# Tuning a minibinder against a DUF86 domain-containing protein

The target is a DUF86 domain-containing protein from Promicromonosporaceae.

Target sequence: MTPRTGRLLRDLVDHADAASRLVSRGRTAYDADEMLRYAGEDLLIRLGEAVARIDRDDSSFVDQHPDLGLRRLKDARNLVAHGYDVVDPAIVWTILERHLPMVADRVRRLLDGPARPGGA

Starting binder: PNFDAFDLLFAHGRLMRILAMAKLIKEQPGAVSEEEKEKHRKGAKEFFEKNPDVLKALAEFKKEEAQ

Here is the predicted structure of the unmutated complex.
Amino acid sequence: MTPRTGRLLRDLVDHADAASRLVSRGRTAYDADEMLRYAGEDLLIRLGEAVARIDRDDSSFVDQHPDLGLRRLKDARNLVAHGYDVVDPAIVWTILERHLPMVADRVRRLLDGPARPGGA
Amino acid sequence: PNFDAFDLLFAHGRLMRILAMAKLIKEQPGAVSEEEKEKHRKGAKEFFEKNPDVLKALAEFKKEEAQ
Repeated sequence: MTPRTGRLLRDLVDHADAASRLVSRGRTAYDADEMLRYAGEDLLIRLGEAVARIDRDDSSFVDQHPDLGLRRLKDARNLVAHGYDVVDPAIVWTILERHLPMVADRVRRLLDGPARPGGA
Repeated sequence: PNFDAFDLLFAHGRLMRILAMAKLIKEQPGAVSEEEKEKHRKGAKEFFEKNPDVLKALAEFKKEEAQ
């Protein structure tokens, strides 16, 4: 893993942390405030852009780590950025609430990589 | 499950794009070339052939969200 890919993965984690803060505001707040829905879309775009940059830096990395779900984030960014302003905010919420934390945890474990002790 | 939230995001986005183009063709047929109309029809056919359960999956998601 190159130093640039490592930095991009840390950027991805930072955006996931911001998404966790958004989710902590609760679904009711998210439904009531279009600015929070815009923030959710922007976070998906930022997450996917980080993946797109990783894919450009090391074209095999994303495919070597299919369990991270990075390809899906890249594709989601393309949809949100280019999809005629029709994005279902309930589906975005589900991604941020249920899927993104698993992605972030797996990326954190990868960044902790070979230096990690052998025990749990 | 066969459709996770990413699958639903992609399917919903594509479906909405298909419906928007169908509406445009119906309401303003002169605004879209015959080549674009044919691309739309082929693309829509391919989408539903590739995703035969998409409407069911989206409906199930919306039901779960309403609970």

All structures and effects described here are computed predictions, plausible but untested by experiment.

## The scaffold and the hydrophobic patch

The first variant is A31K+E60K, in the binder's connecting loop and helix 2, where neither original residue keeps contact with the target. It is predicted to stabilize the complex and becomes the reference, the design that new variants are built on and compared with. The lysines also stay clear of the target, while binder H12 gains a hydrogen bond to the backbone of target V86. Any benefit is presumably indirect.

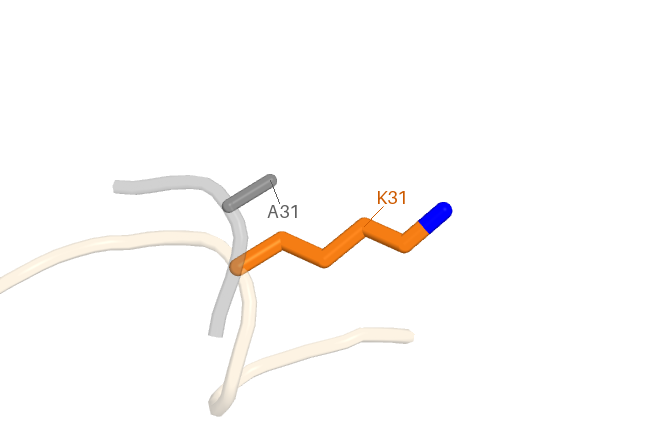
A31K, with the old side chain gray and the new one orange; target residues, blue in other close-ups, are too distant to appear. In every panel, a dashed line is a polar contact in that particular model; the text goes by what most predictions agree on, which may be fewer bonds.

A5E+D7L changes helix 1, where A5 rests against target T94 and I95 and D7 forms a salt bridge with target R72. The pair is predicted to destabilize the complex severely, and the binder can no longer be placed reliably. Putting a charge against a nonpolar surface and removing one beside an arginine could both be costly.

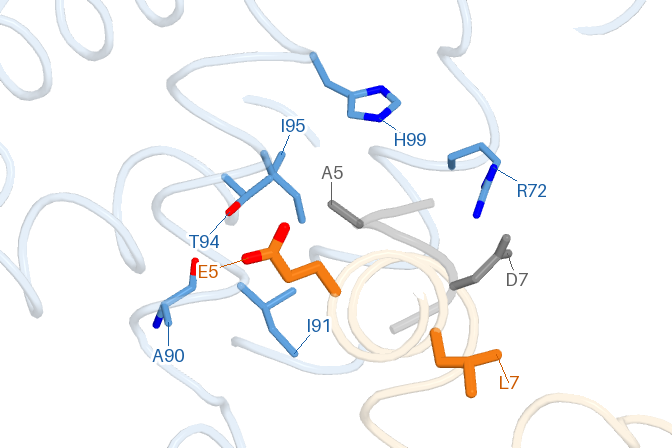
A5E+D7L overlaid on the reference pose, near target R72, T94 and I95.

L9W+F61T replaces L9, which nestles among target A76, L79, I91 and I95, and F61 in helix 2, which covers target A90, I91 and T94. Strong destabilization is predicted, with no dependable binding geometry. Tryptophan may crowd the leucine's site, while threonine may be too small to stand in for a ring.

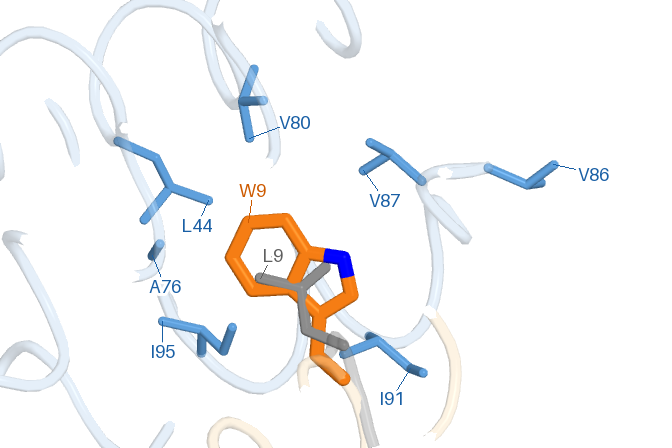
L9W among target residues including A76, I91 and I95.

A5M+F6W enlarges both A5, beside target T94 and I95, and F6, which touches target R72, L73, A76, I95 and H99. This is predicted to destabilize the complex. M5 trades target I95 for I91 and H99, and W6 loses H99. Binder D4 and L8 also lose touch with target H99 and I91, respectively, suggesting that the added bulk shifts the helix.

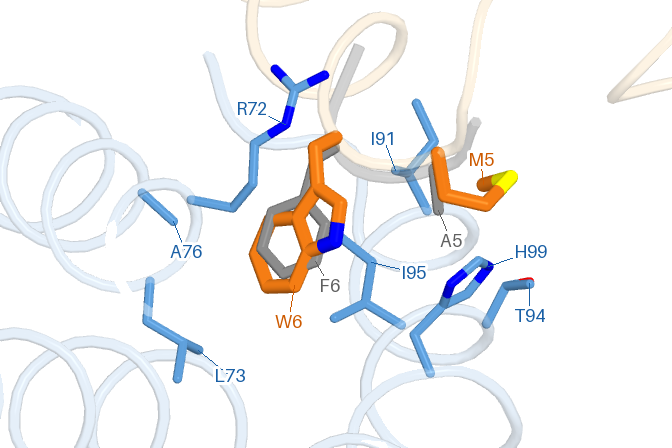
A5M+F6W with target R72, A76, I91, I95 and H99.

A20G+H40F+E64K alters positions across both helices that have no lasting contact with the target. The variant is predicted to stabilize the complex, and all three substitutions are carried forward. The new residues do not engage the target either, so direct contacts leave the gain unexplained.

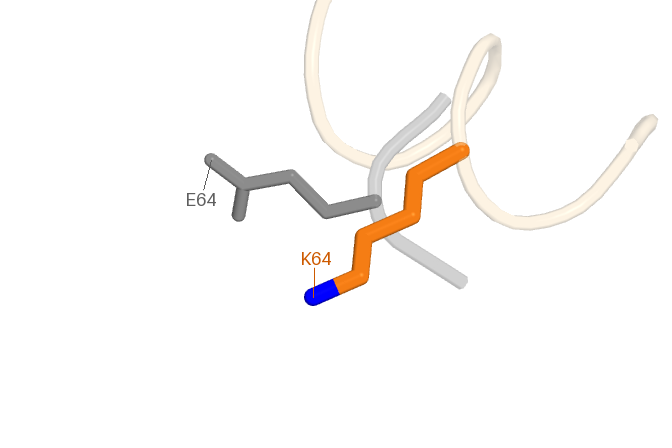
E64K, with no target residue near enough to show.

## Aromatic contacts and their polar neighbors

D4W+L9Y+F61N removes the salt bridge from binder loop residue D4 to target R72. It also replaces L9 in its hydrophobic site and F61, now lying on target A90 and I91. The model predicts a large destabilization and finds no convincing placement. The lost charge pair, crowding at position 9 and the missing ring at 61 are all plausible causes.

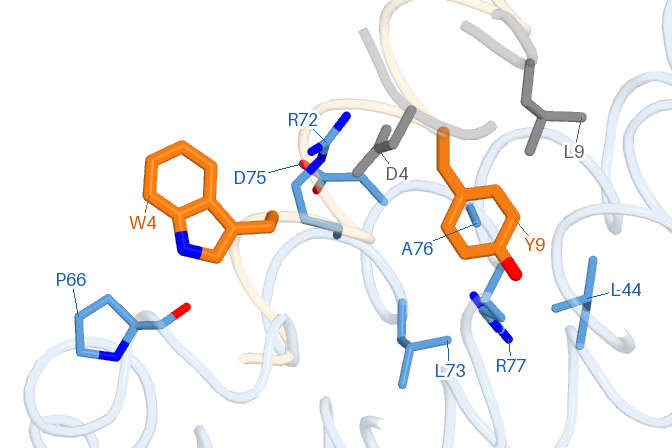
D4W and L9Y superimposed on the reference pose, near target R72, L73 and A76.

In F6V+R17K, the outgoing F6 contacts target R72, L73, A76 and I95, while R17, farther along helix 1, leans on target V86. The complex is predicted to be much less stable, and its arrangement becomes uncertain. Valine probably cannot span the phenylalanine's site, though R17K may contribute too.

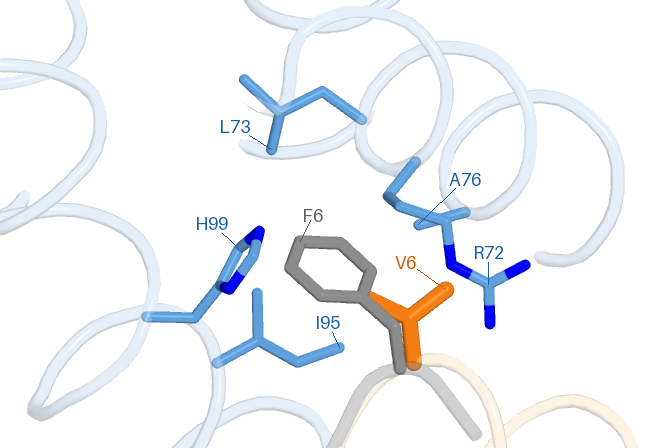
F6V facing target R72, L73, A76, I95 and H99.

G13I+F61Y adds a branched side chain where helix 1 only grazes target V86, and a hydroxyl to the ring against target A90 and I91. Together they are predicted to destabilize the complex greatly. No trustworthy pose emerges, but either addition could demand room that the interface lacks.

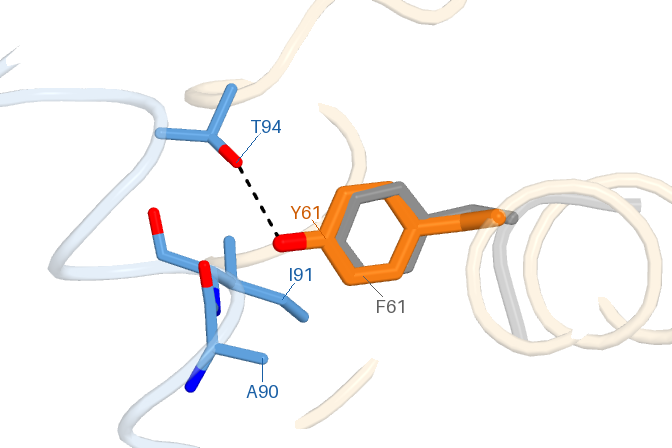
F61Y beside target A90, I91 and T94.

D7Q+H12R+E65W changes the binder's polar contacts. D7 pairs with target R72, H12 hydrogen-bonds to the target V86 backbone and touches D88 and I91, and E65 in helix 2 pairs with target R27 while contacting A90. A major destabilization is predicted, leaving the binding mode unresolved. Giving up salt bridges on both helices is a likely factor, and arginine may fit the histidine's site poorly.

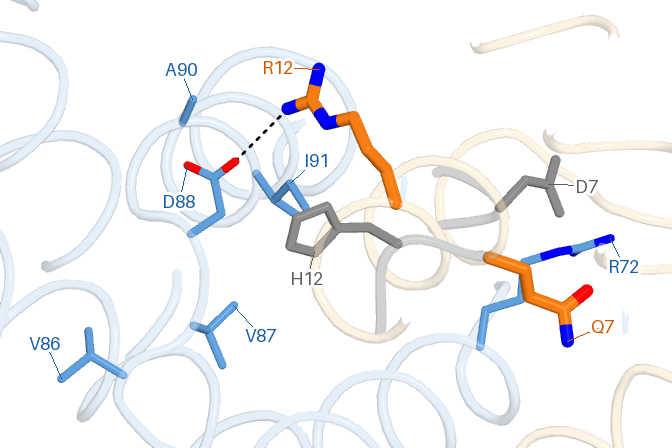
D7Q and H12R near target R72, V86, D88 and I91.

A5T+F10D replaces A5, which touches target T94 and I95 and hydrogen-bonds through its backbone to target H99, and F10, which lies over target D75 and A76. It is predicted to destabilize the complex sharply. T5 keeps those neighbors and a hydrogen bond to H99, but D10 touches only target L79. Binder F61 regains target T94, while binder L8 and R17 lose their contacts. Repulsion between D10 and target D75 is a reasonable suspect, though it is not tested alone.

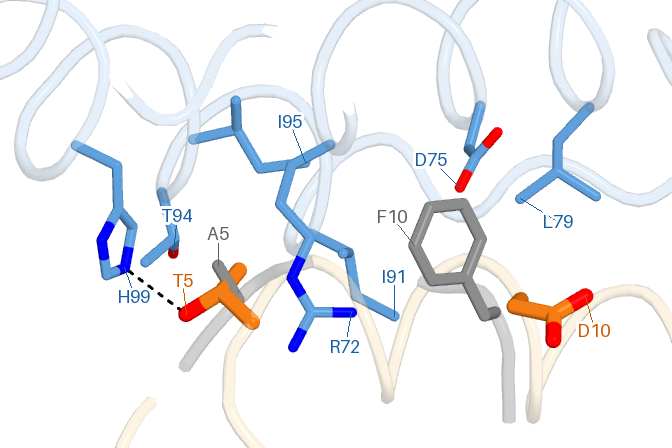
A5T+F10D with target D75, L79, T94, I95 and H99.

F10R+L58H puts a positive charge in place of that same ring over target D75 and A76, and changes a helix 2 leucine that just brushes target I91. The predicted result is a far less stable complex with no well-defined pose. A possible charge pair may be a poor replacement for the ring's packing, and L58 may help support the binder's own fold.

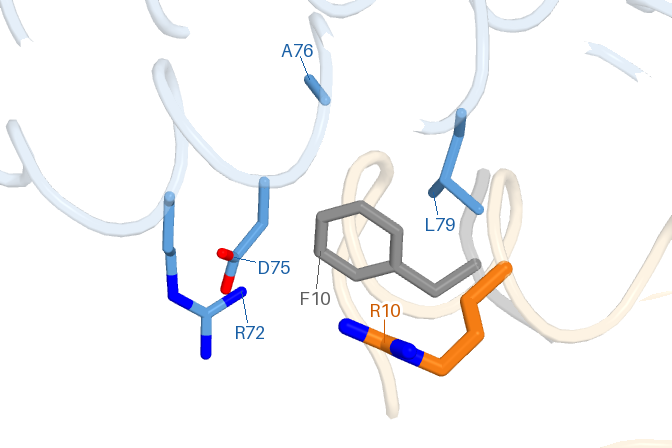
F10R near target R72, D75, A76 and L79.

A5G+K26V+F61M removes the methyl group facing target T94 and I95, changes a helix 1 lysine away from the interface, and replaces the ring on target A90 and I91. This is predicted to destabilize the complex heavily, and the model cannot settle on a placement. Glycine and valine could weaken the helix, while methionine lacks the ring's flat surface.

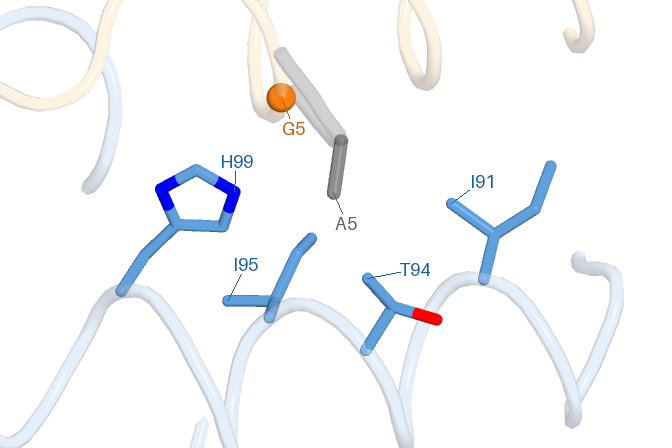
A5G laid onto the reference pose, beside target I91, T94, I95 and H99.

## The periphery and the salt bridges

N2V+P52K affects the binder's N-terminal loop and helix 2, at sites with no persistent target contact. It is predicted to stabilize the complex and becomes the new reference. Neither new residue engages the target, and binder R17 loses its contact with target V86. Removing a proline might favor the helix, but the interface offers no explanation.

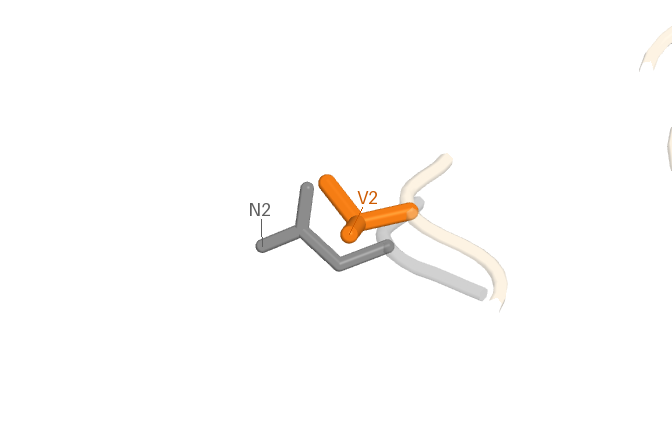
N2V, with no target residue within drawing range.

D7E+E65D keeps both charges but changes their reach, at the salt bridges to target R72 and R27, respectively. The variant is predicted to destabilize the complex. E7 loses R72, and D65 keeps R27 but no longer touches target A90, although binder R17 returns to target V86. Side-chain length appears to matter as well as charge.

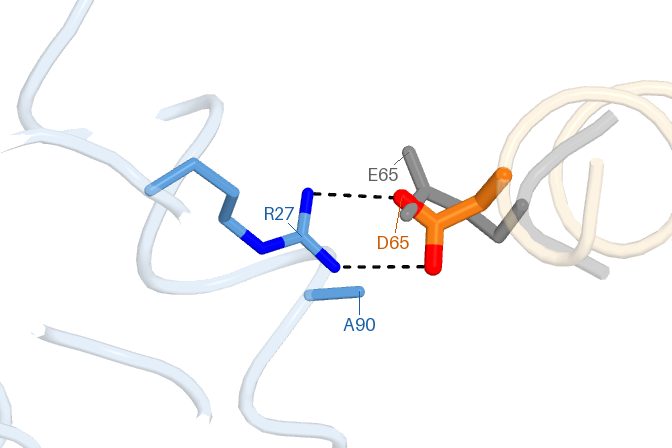
E65D with target R27 and A90.

L8Y+K62Y replaces a helix 1 leucine against target I91 and a helix 2 lysine paired with target D88. Predicted stability is essentially unchanged, so the reference stays. Y8 still contacts I91, and Y62 rests on D88 and hydrogen-bonds to it, perhaps compensating for the salt bridge. Binder H12 loses its hydrogen bond to target V86, suggesting that this bond is not indispensable.

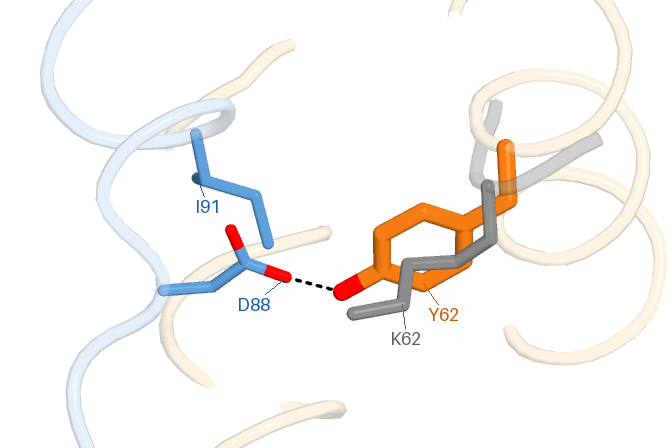
K62Y next to target D88 and I91.

## Packing around target A76 and I91

L9I+F10R+R17Y changes L9 among target A76, L79, I91 and I95, F10 over target D75 and A76, and R17, now only skimming target L79. The combination is predicted to destabilize the complex. I9 retains just I91 and I95, R10 touches L79 without pairing with D75, and Y17 reaches target Y84. The binder's H12 hydrogen bond also disappears. Lost coverage of A76 may outweigh the new contacts.

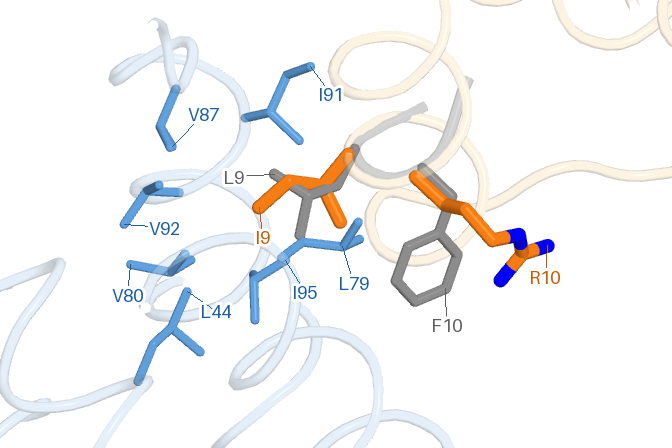
L9I and F10R with target L79, I91 and I95.

L8F+L58K replaces two leucines near target I91, with L8 firmly against it and L58 at the edge of contact. A large destabilization is predicted. Both new residues keep much the same relationship to I91, and binder H12 loses its hydrogen bond. Since L8Y+K62Y tolerates both that loss and a ring at position 8, suspicion falls on the charge at 58, though the contacts do not establish this.

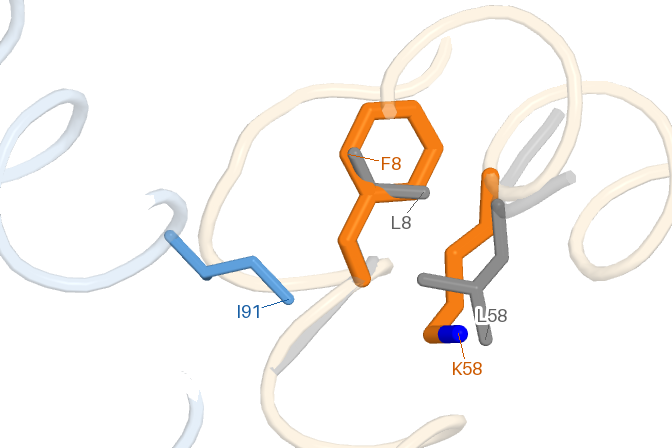
L8F+L58K around target I91.

F10Y+F61W enlarges the rings lying on target D75 and A76 and on target A90 and I91, respectively. It is predicted to destabilize the complex strongly. Y10 gains a hydrogen bond to the target R72 backbone but leaves A76. W61 keeps its partners, while binder E65 loses contact with A90. The larger rings may disturb a close fit more than the new bond can repay.

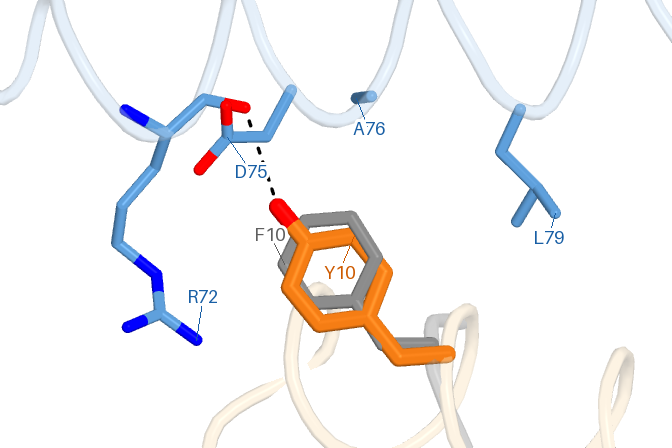
F10Y beside target R72, D75, A76 and L79.

## The interface as a whole

The best design is N2V+A20G+A31K+H40F+P52K+E60K+E64K. It is predicted to form a far more stable complex than the starting binder, with a confidently modelled interface, although none of its substitutions makes steady contact with the target.

Final binder: PVFDAFDLLFAHGRLMRILGMAKLIKEQPGKVSEEEKEKFRKGAKEFFEKNKDVLKALAKFKKKEAQ

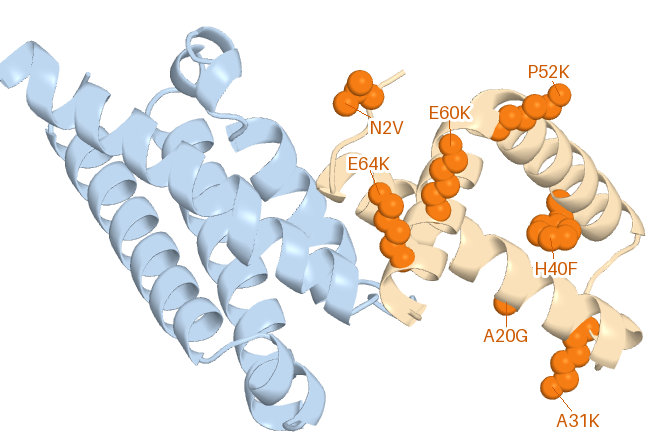
The final complex, with the target pale blue, the binder pale orange and side chains that differ from the start as orange spheres.

The predictions favor a closely fitted hydrophobic face on helix 1: small A5 against target T94 and I95, aromatic F6 against target R72, L73, A76, I95 and H99, leucine at 9 spanning target A76, L79, I91 and I95, and phenylalanine at 10 over target D75 and A76. Binder L8 and F61 add packing on target I91, while binder H12 and M16, the latter never varied, meet target V86. Around this face, the preferred design pairs binder D4 and D7 with target R72, binder E65 with target R27, and binder K62 with target D88. Tyrosines at 8 and 62 are tolerated together.

The predictions disfavor variants that resize or add polarity to binder positions 5, 6, 9, 10 and 61, add bulk at 13, put polar residues at 58, or alter the acidic side chains that form salt bridges. Because substitutions always come in groups, these individual preferences are inferences. Overall, the modelled gains come from keeping the contact residues and varying the scaffold around them.